The target is a DUF4314 domain-containing protein from the Streptomycetaceae, and the sequence used here may be just one domain of it. Its binding site is built mostly from loops, with a few strand residues alongside.

Target sequence: MEPEFSVGDRIKVVLCTDEHDPIPAGATGTVTHWNPHPLVRQLGIAWDAPHAHRRLMLTLVGDGDRVARL

The binder is a nanobody (VHH) that starts as: QVQLQESGGGLVQPGSSLRLSCAASGFDFDEYGMHWVRQAPGKGPEWVSSIMPYSFFINYATSVKGRFSISRDNPSKTLYLQMNSLRPEDSAVYYCARSKSRNQYEPVGDDYYRGQGTQVTVSS

Computed backbone of the complex, before any changes:
């Protein structure tokens, strides 16, 4: 079975639910880390400009963040 | 109201160990990445280590990797830093920090909460 995400995958933000400084929908990046545990589902991303300075993981659990593959 | 209280600092000899603790309250501790940041006199803040929820992602500054170990206990809302093989250059005030964003895995600029700090002094 192929993992849901792999390091090097390209993604686009569909929804970032961060309450403080969300990364906008449409922002893109490259997966650097994926934890598939059902209660975690954390996606580490090297963000493309203009968000390359961001150090934010996405959490894909429940009504959380959503991404699309590119 | 976010509250962070560091403890466990002290004056030790080079090569010694110390364990720092941080009691957290006023937020859902389980859902935030937590960090240690230190500041020596006359220097800017220096990131030391970060731990994400469930301890699934842990990262260290190059200067402490292999010597320091970050951990958390979610039931007691407590963050820890085990510091081994301490050196004089580790002398600083150590701050427990929570980024304002939930899933931030390294503090950015001054966009985080911190406590009053605990002093670590390693005498040469």
């Amino acid at each position: 079975m192929e993992p849901e995400f792999s390091v090097g995958d390209r993604i686009k933000v569909v929804l970032c639910t961060d309450e403080h400084d969300p990364i906008p929908a449409g922002a893109t990046g490259t997966v650097t880390h994926w934890n598939p545990h059902p209660l975690v589902r954390q996606l580490g991303i090297a963000w493309d400009a203009p968000h390359a300075h961001r150090r934010l993981m996405l959490t894909l659990v429940g009504d959380g963040d959503r991404v699309a593959r590119l | 109201q976010v509250q962070l209280q560091e403890s466990g600092g002290g004056l030790v000899q080079p090569g010694s160990s110390l364990r720092l603790s941080c009691a957290a309250s006023g937020f859902d501790f389980d859902e935030y990445g937590m960090h240690w940041v230190r500041q020596a006199p006359g220097k800017g803040p220096e990131w030391v280590s970060s731990i994400m929820p469930y301890s699934f992602f842990i990262n260290y500054a190059t200067s402490v990797k292999g010597r320091f170990s970050i951990s958390r206990d979610n039931p007691s809302k407590t963050l820890y830093l085990q510091m081994n093989s301490l050196r004089p250059e580790d002398s600083a005030v150590y701050y427990c920090a929570r980024s304002k964003s939930r899933n931030q895995y390294e503090p950015v600029g001054d966009d985080y909460y911190r406590g009053q700090g605990t002093q670590v002094t390693v005498s040469s």

Residues are numbered sequentially along each chain, not by an antibody scheme. Nothing here has been measured: all structures and all effects on binding are a model's predictions.

The site includes the target's loop residues D18 to D21 and H53 to M57, together with H33, N35, V40, Q42 and T59. At the start, the binder's CDR3 pairs its backbone with target R55 and M57 and also reaches D18 and H20. CDR2 lays hydrophobic side chains against target H33, N35, V40 and M57. Each design is made from, and compared with, the best one so far, called the parent.

The first design is P53R+I58T, in CDR2. Binder P53 only grazes target Q42, and I58 has no lasting contact. The pair is predicted to be tolerated, with no real gain, and the parent stays. R53 brushes target T59 while T58 stays out of the interface, so one marginal contact has been traded for another.

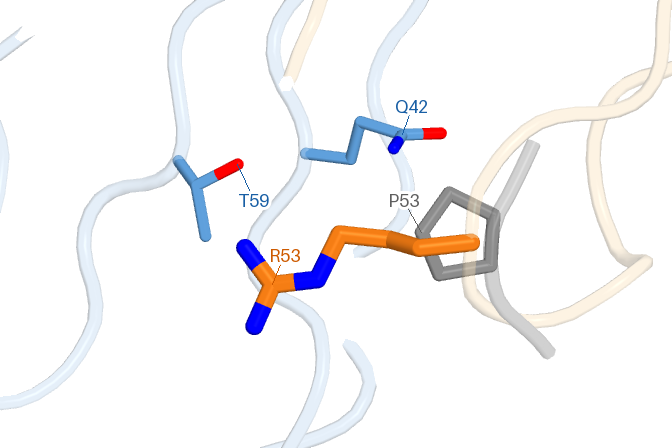
P53R beside target Q42 and T59, with the old side chain in gray, the new one in orange and target residues in blue. Throughout, dashed lines are the polar contacts of just the one model drawn; the text counts only contacts that most of the models share.

Q104E+Y105T alters two neighbours in CDR3. Binder Q104 rests against target R55, while Y105 makes a main-chain hydrogen bond with R55 and lies across R55, L56 and M57. This design outperforms the parent in silico, and both replacements are carried forward. E104 forms a salt bridge with target R54, hydrogen-bonds to the backbone of R55 and L56, and sits against both. T105 keeps the main-chain bond and the M57 contact and adds a hydrogen bond to the R55 backbone. Elsewhere, binder V108 eases off R55, and binder D111 now lies near the like-charged target D21. A carboxylate and a small hydroxyl side chain plausibly suit a basic loop with accessible backbone groups, though their contributions cannot be separated here.

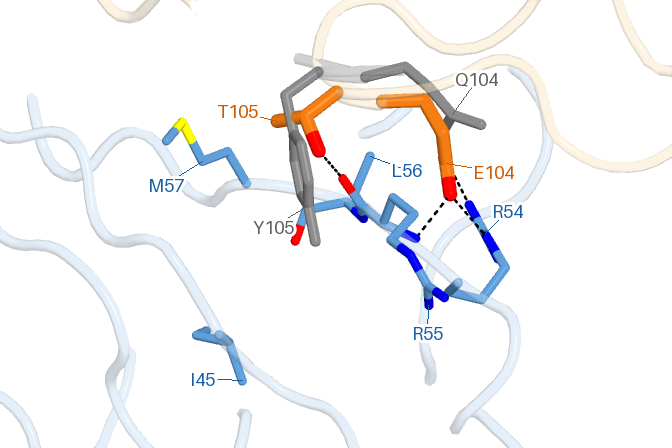
Q104E+Y105T with target I45, R54, R55, L56 and M57.

P53R+I58T is next made on this new parent, where P53 still skims target Q42 and I58 makes no stable contact. Here the pair is predicted to diminish binding. R53 touches target Q42 and T59 only lightly, T58 finds no partner, and binder E104 loses its hydrogen bond to the L56 backbone. That bond was absent from the starting design, which may be why the same pair cost nothing there.

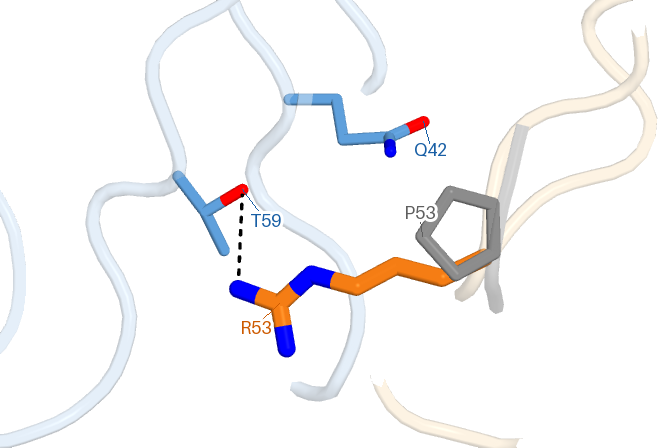
P53R with target Q42 and T59.

D111N removes a charge from CDR3. Binder D111 hydrogen-bonds to target H20 and presses against it, close to the acidic D21. The replacement is expected to hurt. N111 avoids the like-charge pairing and keeps the hydrogen bond, but no longer sits snugly on H20. The fit of the carboxylate to the histidine seems to be worth more than relief from repulsion.

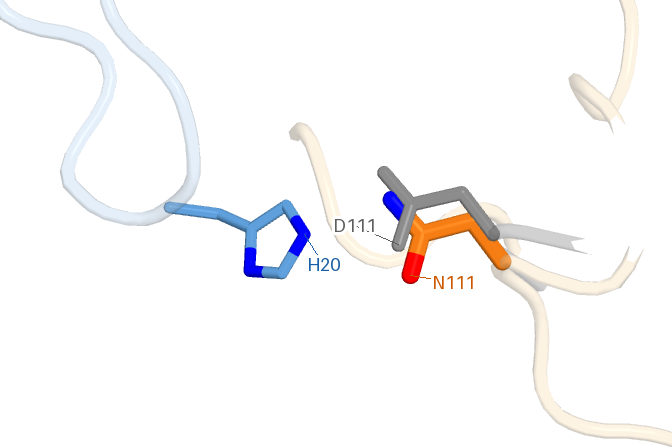
D111N next to target H20.

D28T+D111N combines the same change at the H20 contact with one in CDR1, where binder D28 has no regular partner on the target. The design underperforms in silico. T28 makes no contact either, and N111 again retains only the hydrogen bond to H20. The result resembles D111N alone, with no sign that T28 compensates.

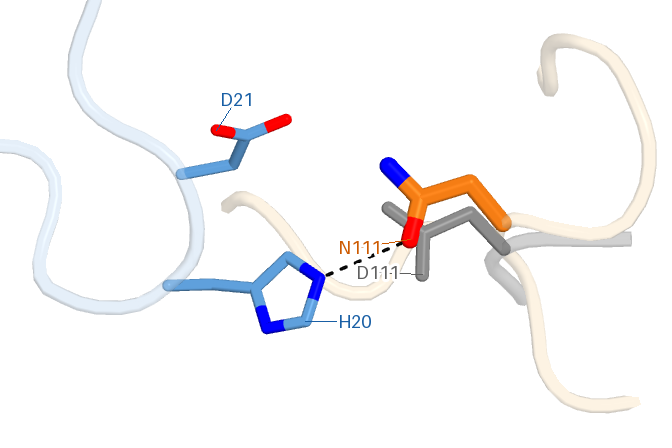
D111N with target H20 and D21.

In E31K+D111N, the binder's H20 partner is replaced together with E31, another CDR1 residue outside the interface. This combination is predicted to be severely damaging. N111 now hardly reaches target H20, and K31 does not engage the target. Since the loss exceeds that of D111N alone, the charge reversal appears to add harm in this setting, although no direct contact shows how.

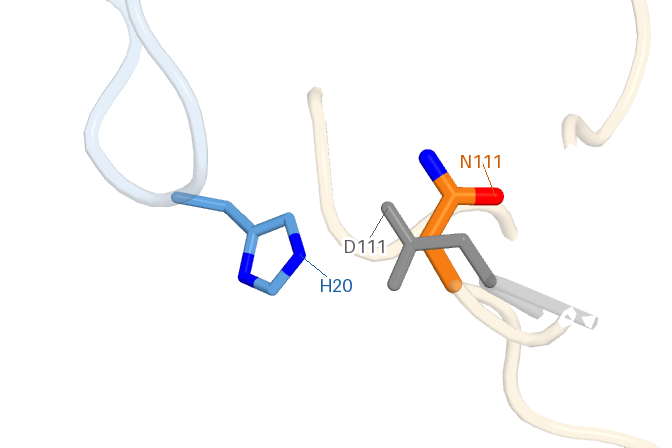
D111N, from the E31K+D111N design, beside target H20.

F57W enlarges a CDR2 ring that lies on target H33 and M57. Predicted binding is essentially unchanged, and the replacement is not kept. W57 covers the same two residues, which suggests that this patch accepts either aromatic side chain.

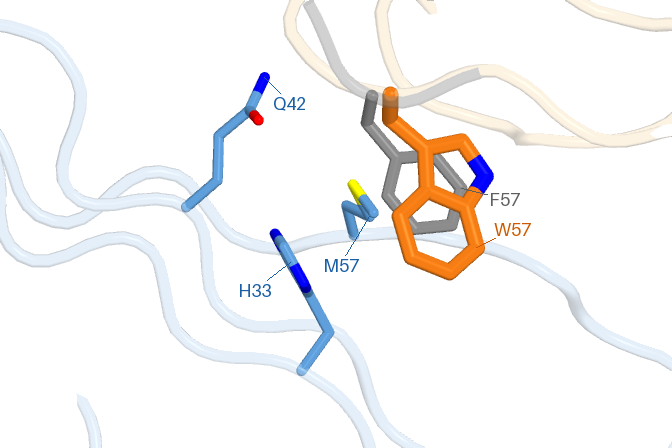
F57W with target H33, Q42 and M57.

P53R is then made alone, at the binder's glancing contact with target Q42. It underperforms the parent in silico. R53 merely brushes Q42 and T59, and a new hydrogen bond from binder N103 to Q42 does not offset the cost. On this parent, then, the arginine is unfavorable even without I58T. Proline may help shape CDR2, but the contacts give no clear explanation.

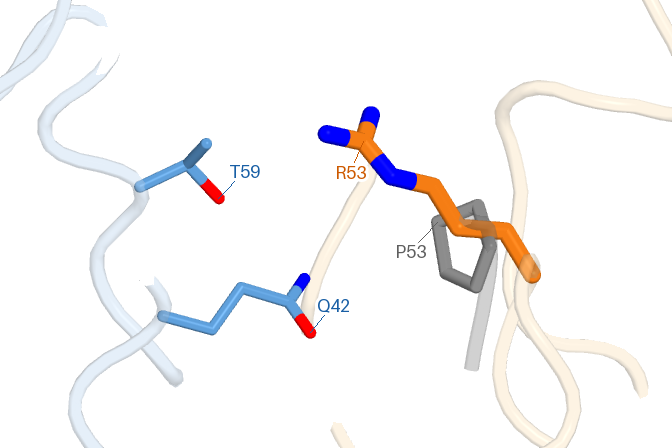
The single replacement P53R near target Q42 and T59.

M52N+N103W changes two loops at once. Binder M52 has no persistent contact in this parent, whereas N103 lies against target M57 and pairs with its backbone. A steep fall in binding is predicted, and the nanobody can no longer be placed reliably on the target. A bulky indole may not fit where the two backbones meet, but M52N could share the blame.

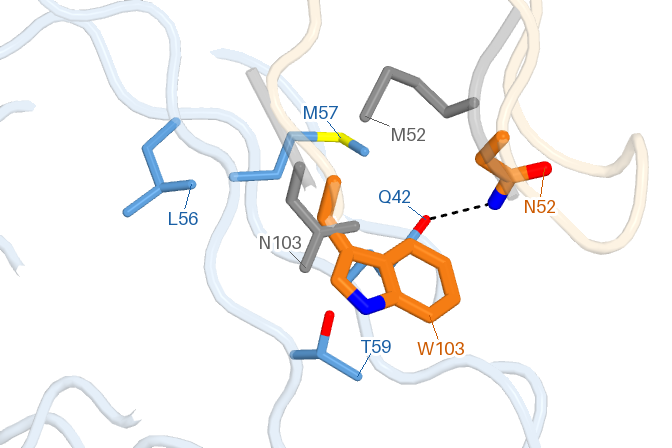
M52N+N103W with target Q42, L56, M57 and T59.

Y32D+Y54W replaces two binder tyrosines: Y32 in CDR1, which holds no contact, and Y54 in CDR2, which just reaches target V40. The design is predicted to be tolerated, and the parent is retained. Neither D32 nor W54 settles on the target, consistent with both positions being peripheral.

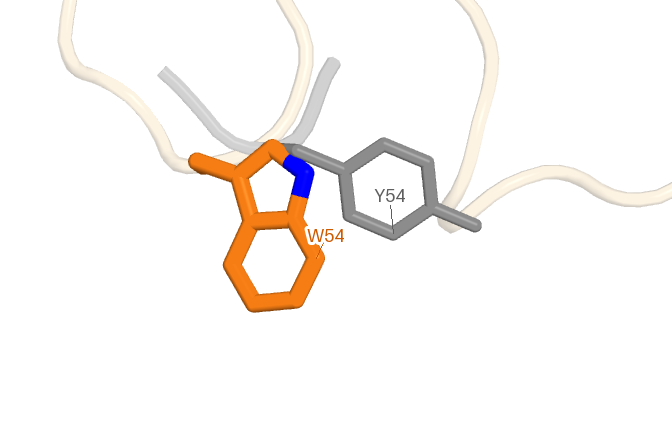
Y54W, with no target residue close enough to be drawn.

S101K+V108E puts two charges into CDR3. Binder S101 hydrogen-bonds to target D18, and V108 lightly touches H53 and R55. The pair is expected to hurt badly, and no trustworthy bound arrangement emerges. On paper, each new charge complements nearby target residues. One possibility is that lysine is too long for the space where serine meets D18, though neither replacement is tested alone.

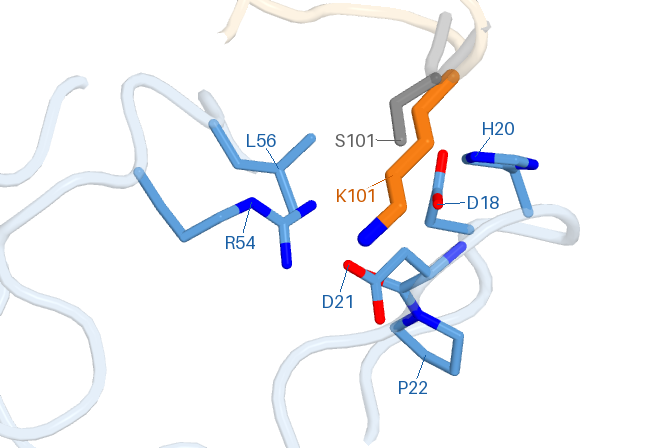
S101K laid onto the parent's pose, with target D18, H20, D21, P22, R54 and L56.

D111T returns to the binder aspartate that bonds to and leans on target H20, near D21. The design underperforms by a wide margin in silico and yields no dependable pose from which to read contacts. Threonine is neutral and branches close to the backbone, so it probably mimics aspartate even less well than asparagine does.

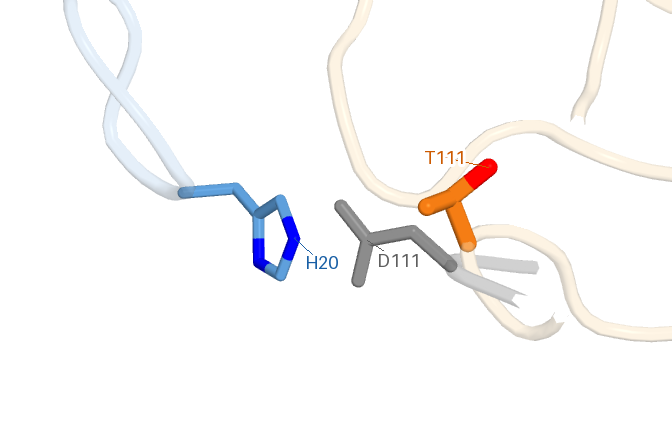
D111T beside target H20.

P53I+T105Y changes the proline bordering target Q42 and restores the original tyrosine in CDR3. Binder T105 makes two hydrogen bonds to the R55 backbone and touches M57. Together the replacements are predicted to diminish binding. I53 only grazes Q42, while Y105 spreads over R55, L56 and M57 but keeps just the main-chain bond. Binder E104 loses both its hydrogen bond and its packing with L56. Binder N103 gains a bond to Q42 and D111 is no longer close to D21, apparently without making up the difference. Tyrosine may crowd E104 away from the loop, though P53I could also contribute.

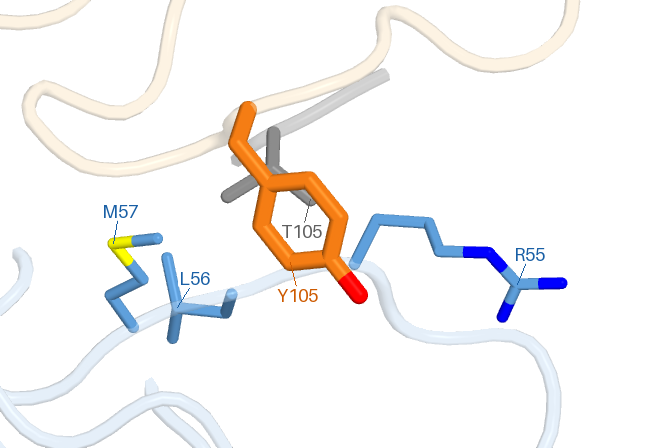
T105Y with target R55, L56 and M57.

Y54G+F57W removes the binder ring that skims target V40 and enlarges the one resting on H33 and M57. The combination is predicted to be advantageous and becomes the parent. G54 has no stable contact, and W57 keeps the same two partners. Because F57W alone made no difference, the gain appears to need G54, either by itself or together with the tryptophan. The contacts do not explain it, but glycine may let CDR2 adopt a more comfortable turn.

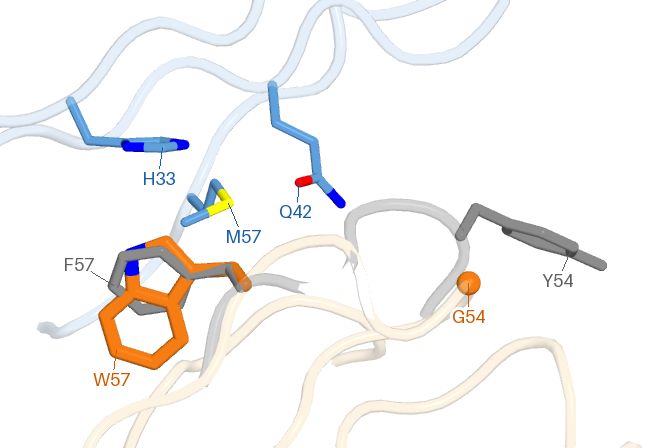
Y54G+F57W with target H33, Q42 and M57.

E106R reverses the charge of a CDR3 residue that lies against target R55. It is predicted to boost binding and is carried forward. R106 still lies against R55 despite their like charges, and the backbone of binder P53 gains a hydrogen bond to target Q42. The glutamate had no salt bridge to lose. Arginines can stack on each other, and a more positive binder may suit a target that is acidic overall, but both explanations are inferences.

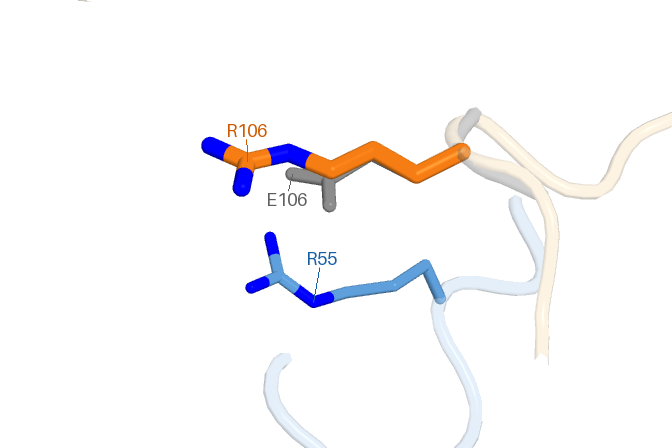
E106R beside target R55.

P53R+S55G acts on CDR2, where P53 now has its backbone bond to target Q42 and S55 has no firm contact. The pair is predicted to be damaging and is dropped. R53 rests on Q42 and hydrogen-bonds to the backbone of target L39. Binder M52 gains contact with M57, and N103 bonds to Q42 and T59. Against this, the parent's salt bridge from binder R102 to target E19 disappears, and E104 loses its R55 packing and its bond to the L56 backbone. The added contacts seem to be worth less than those given up.

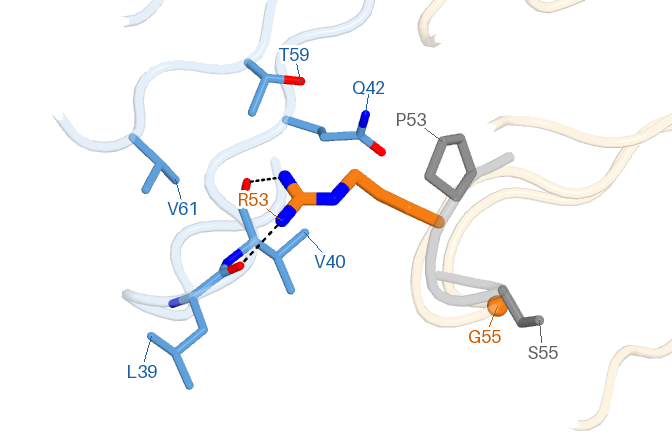
P53R+S55G with target L39, V40, Q42, T59 and V61.

The best design overall carries Y54G+F57W+Q104E+Y105T+E106R. It far outperforms the starting nanobody in silico, and its interface is predicted with moderate confidence.

Final sequence: QVQLQESGGGLVQPGSSLRLSCAASGFDFDEYGMHWVRQAPGKGPEWVSSIMPGSFWINYATSVKGRFSISRDNPSKTLYLQMNSLRPEDSAVYYCARSKSRNETRPVGDDYYRGQGTQVTVSS

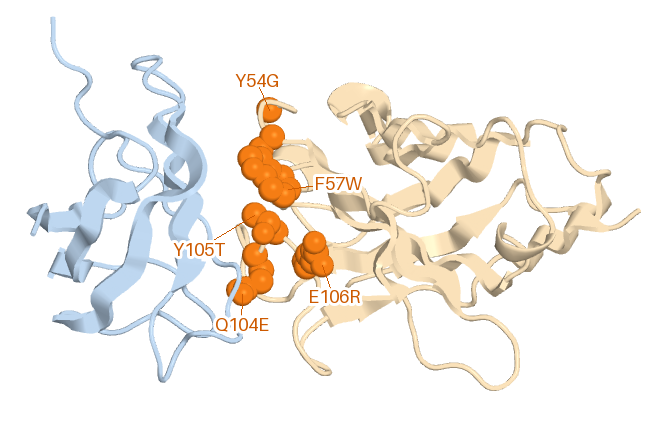
The whole final complex, with the target in pale blue, the binder in pale orange and side chains that differ from the start as orange spheres.

The predictions favor a binder whose CDR3 runs along the target's R54 to M57 loop, pairing backbones through positions 103 and 105. They favor glutamate at 104, to meet target R54 and the loop backbone, together with a small hydroxyl-bearing threonine at 105. Asparagine stays at 103, and arginine is preferred to glutamate at 106, even beside target R55. On the other target loop, binder S101 bonds to D18, R102 pairs with E19, and K100 and D111 hold H20, with aspartate at 111 preferred to both neutral substitutes. In CDR2, the favored arrangement has aromatic rings at 56 and 57 covering target V40, H33 and M57, with proline at 53 and glycine at 54 accompanying W57.

The predictions argue against arginine at 53 once E104 and T105 are present, and against the bulky or charged pairs M52N+N103W and S101K+V108E. They also disfavor changes that loosen the hold of binder E104 on the target backbone, even when new contacts appear elsewhere.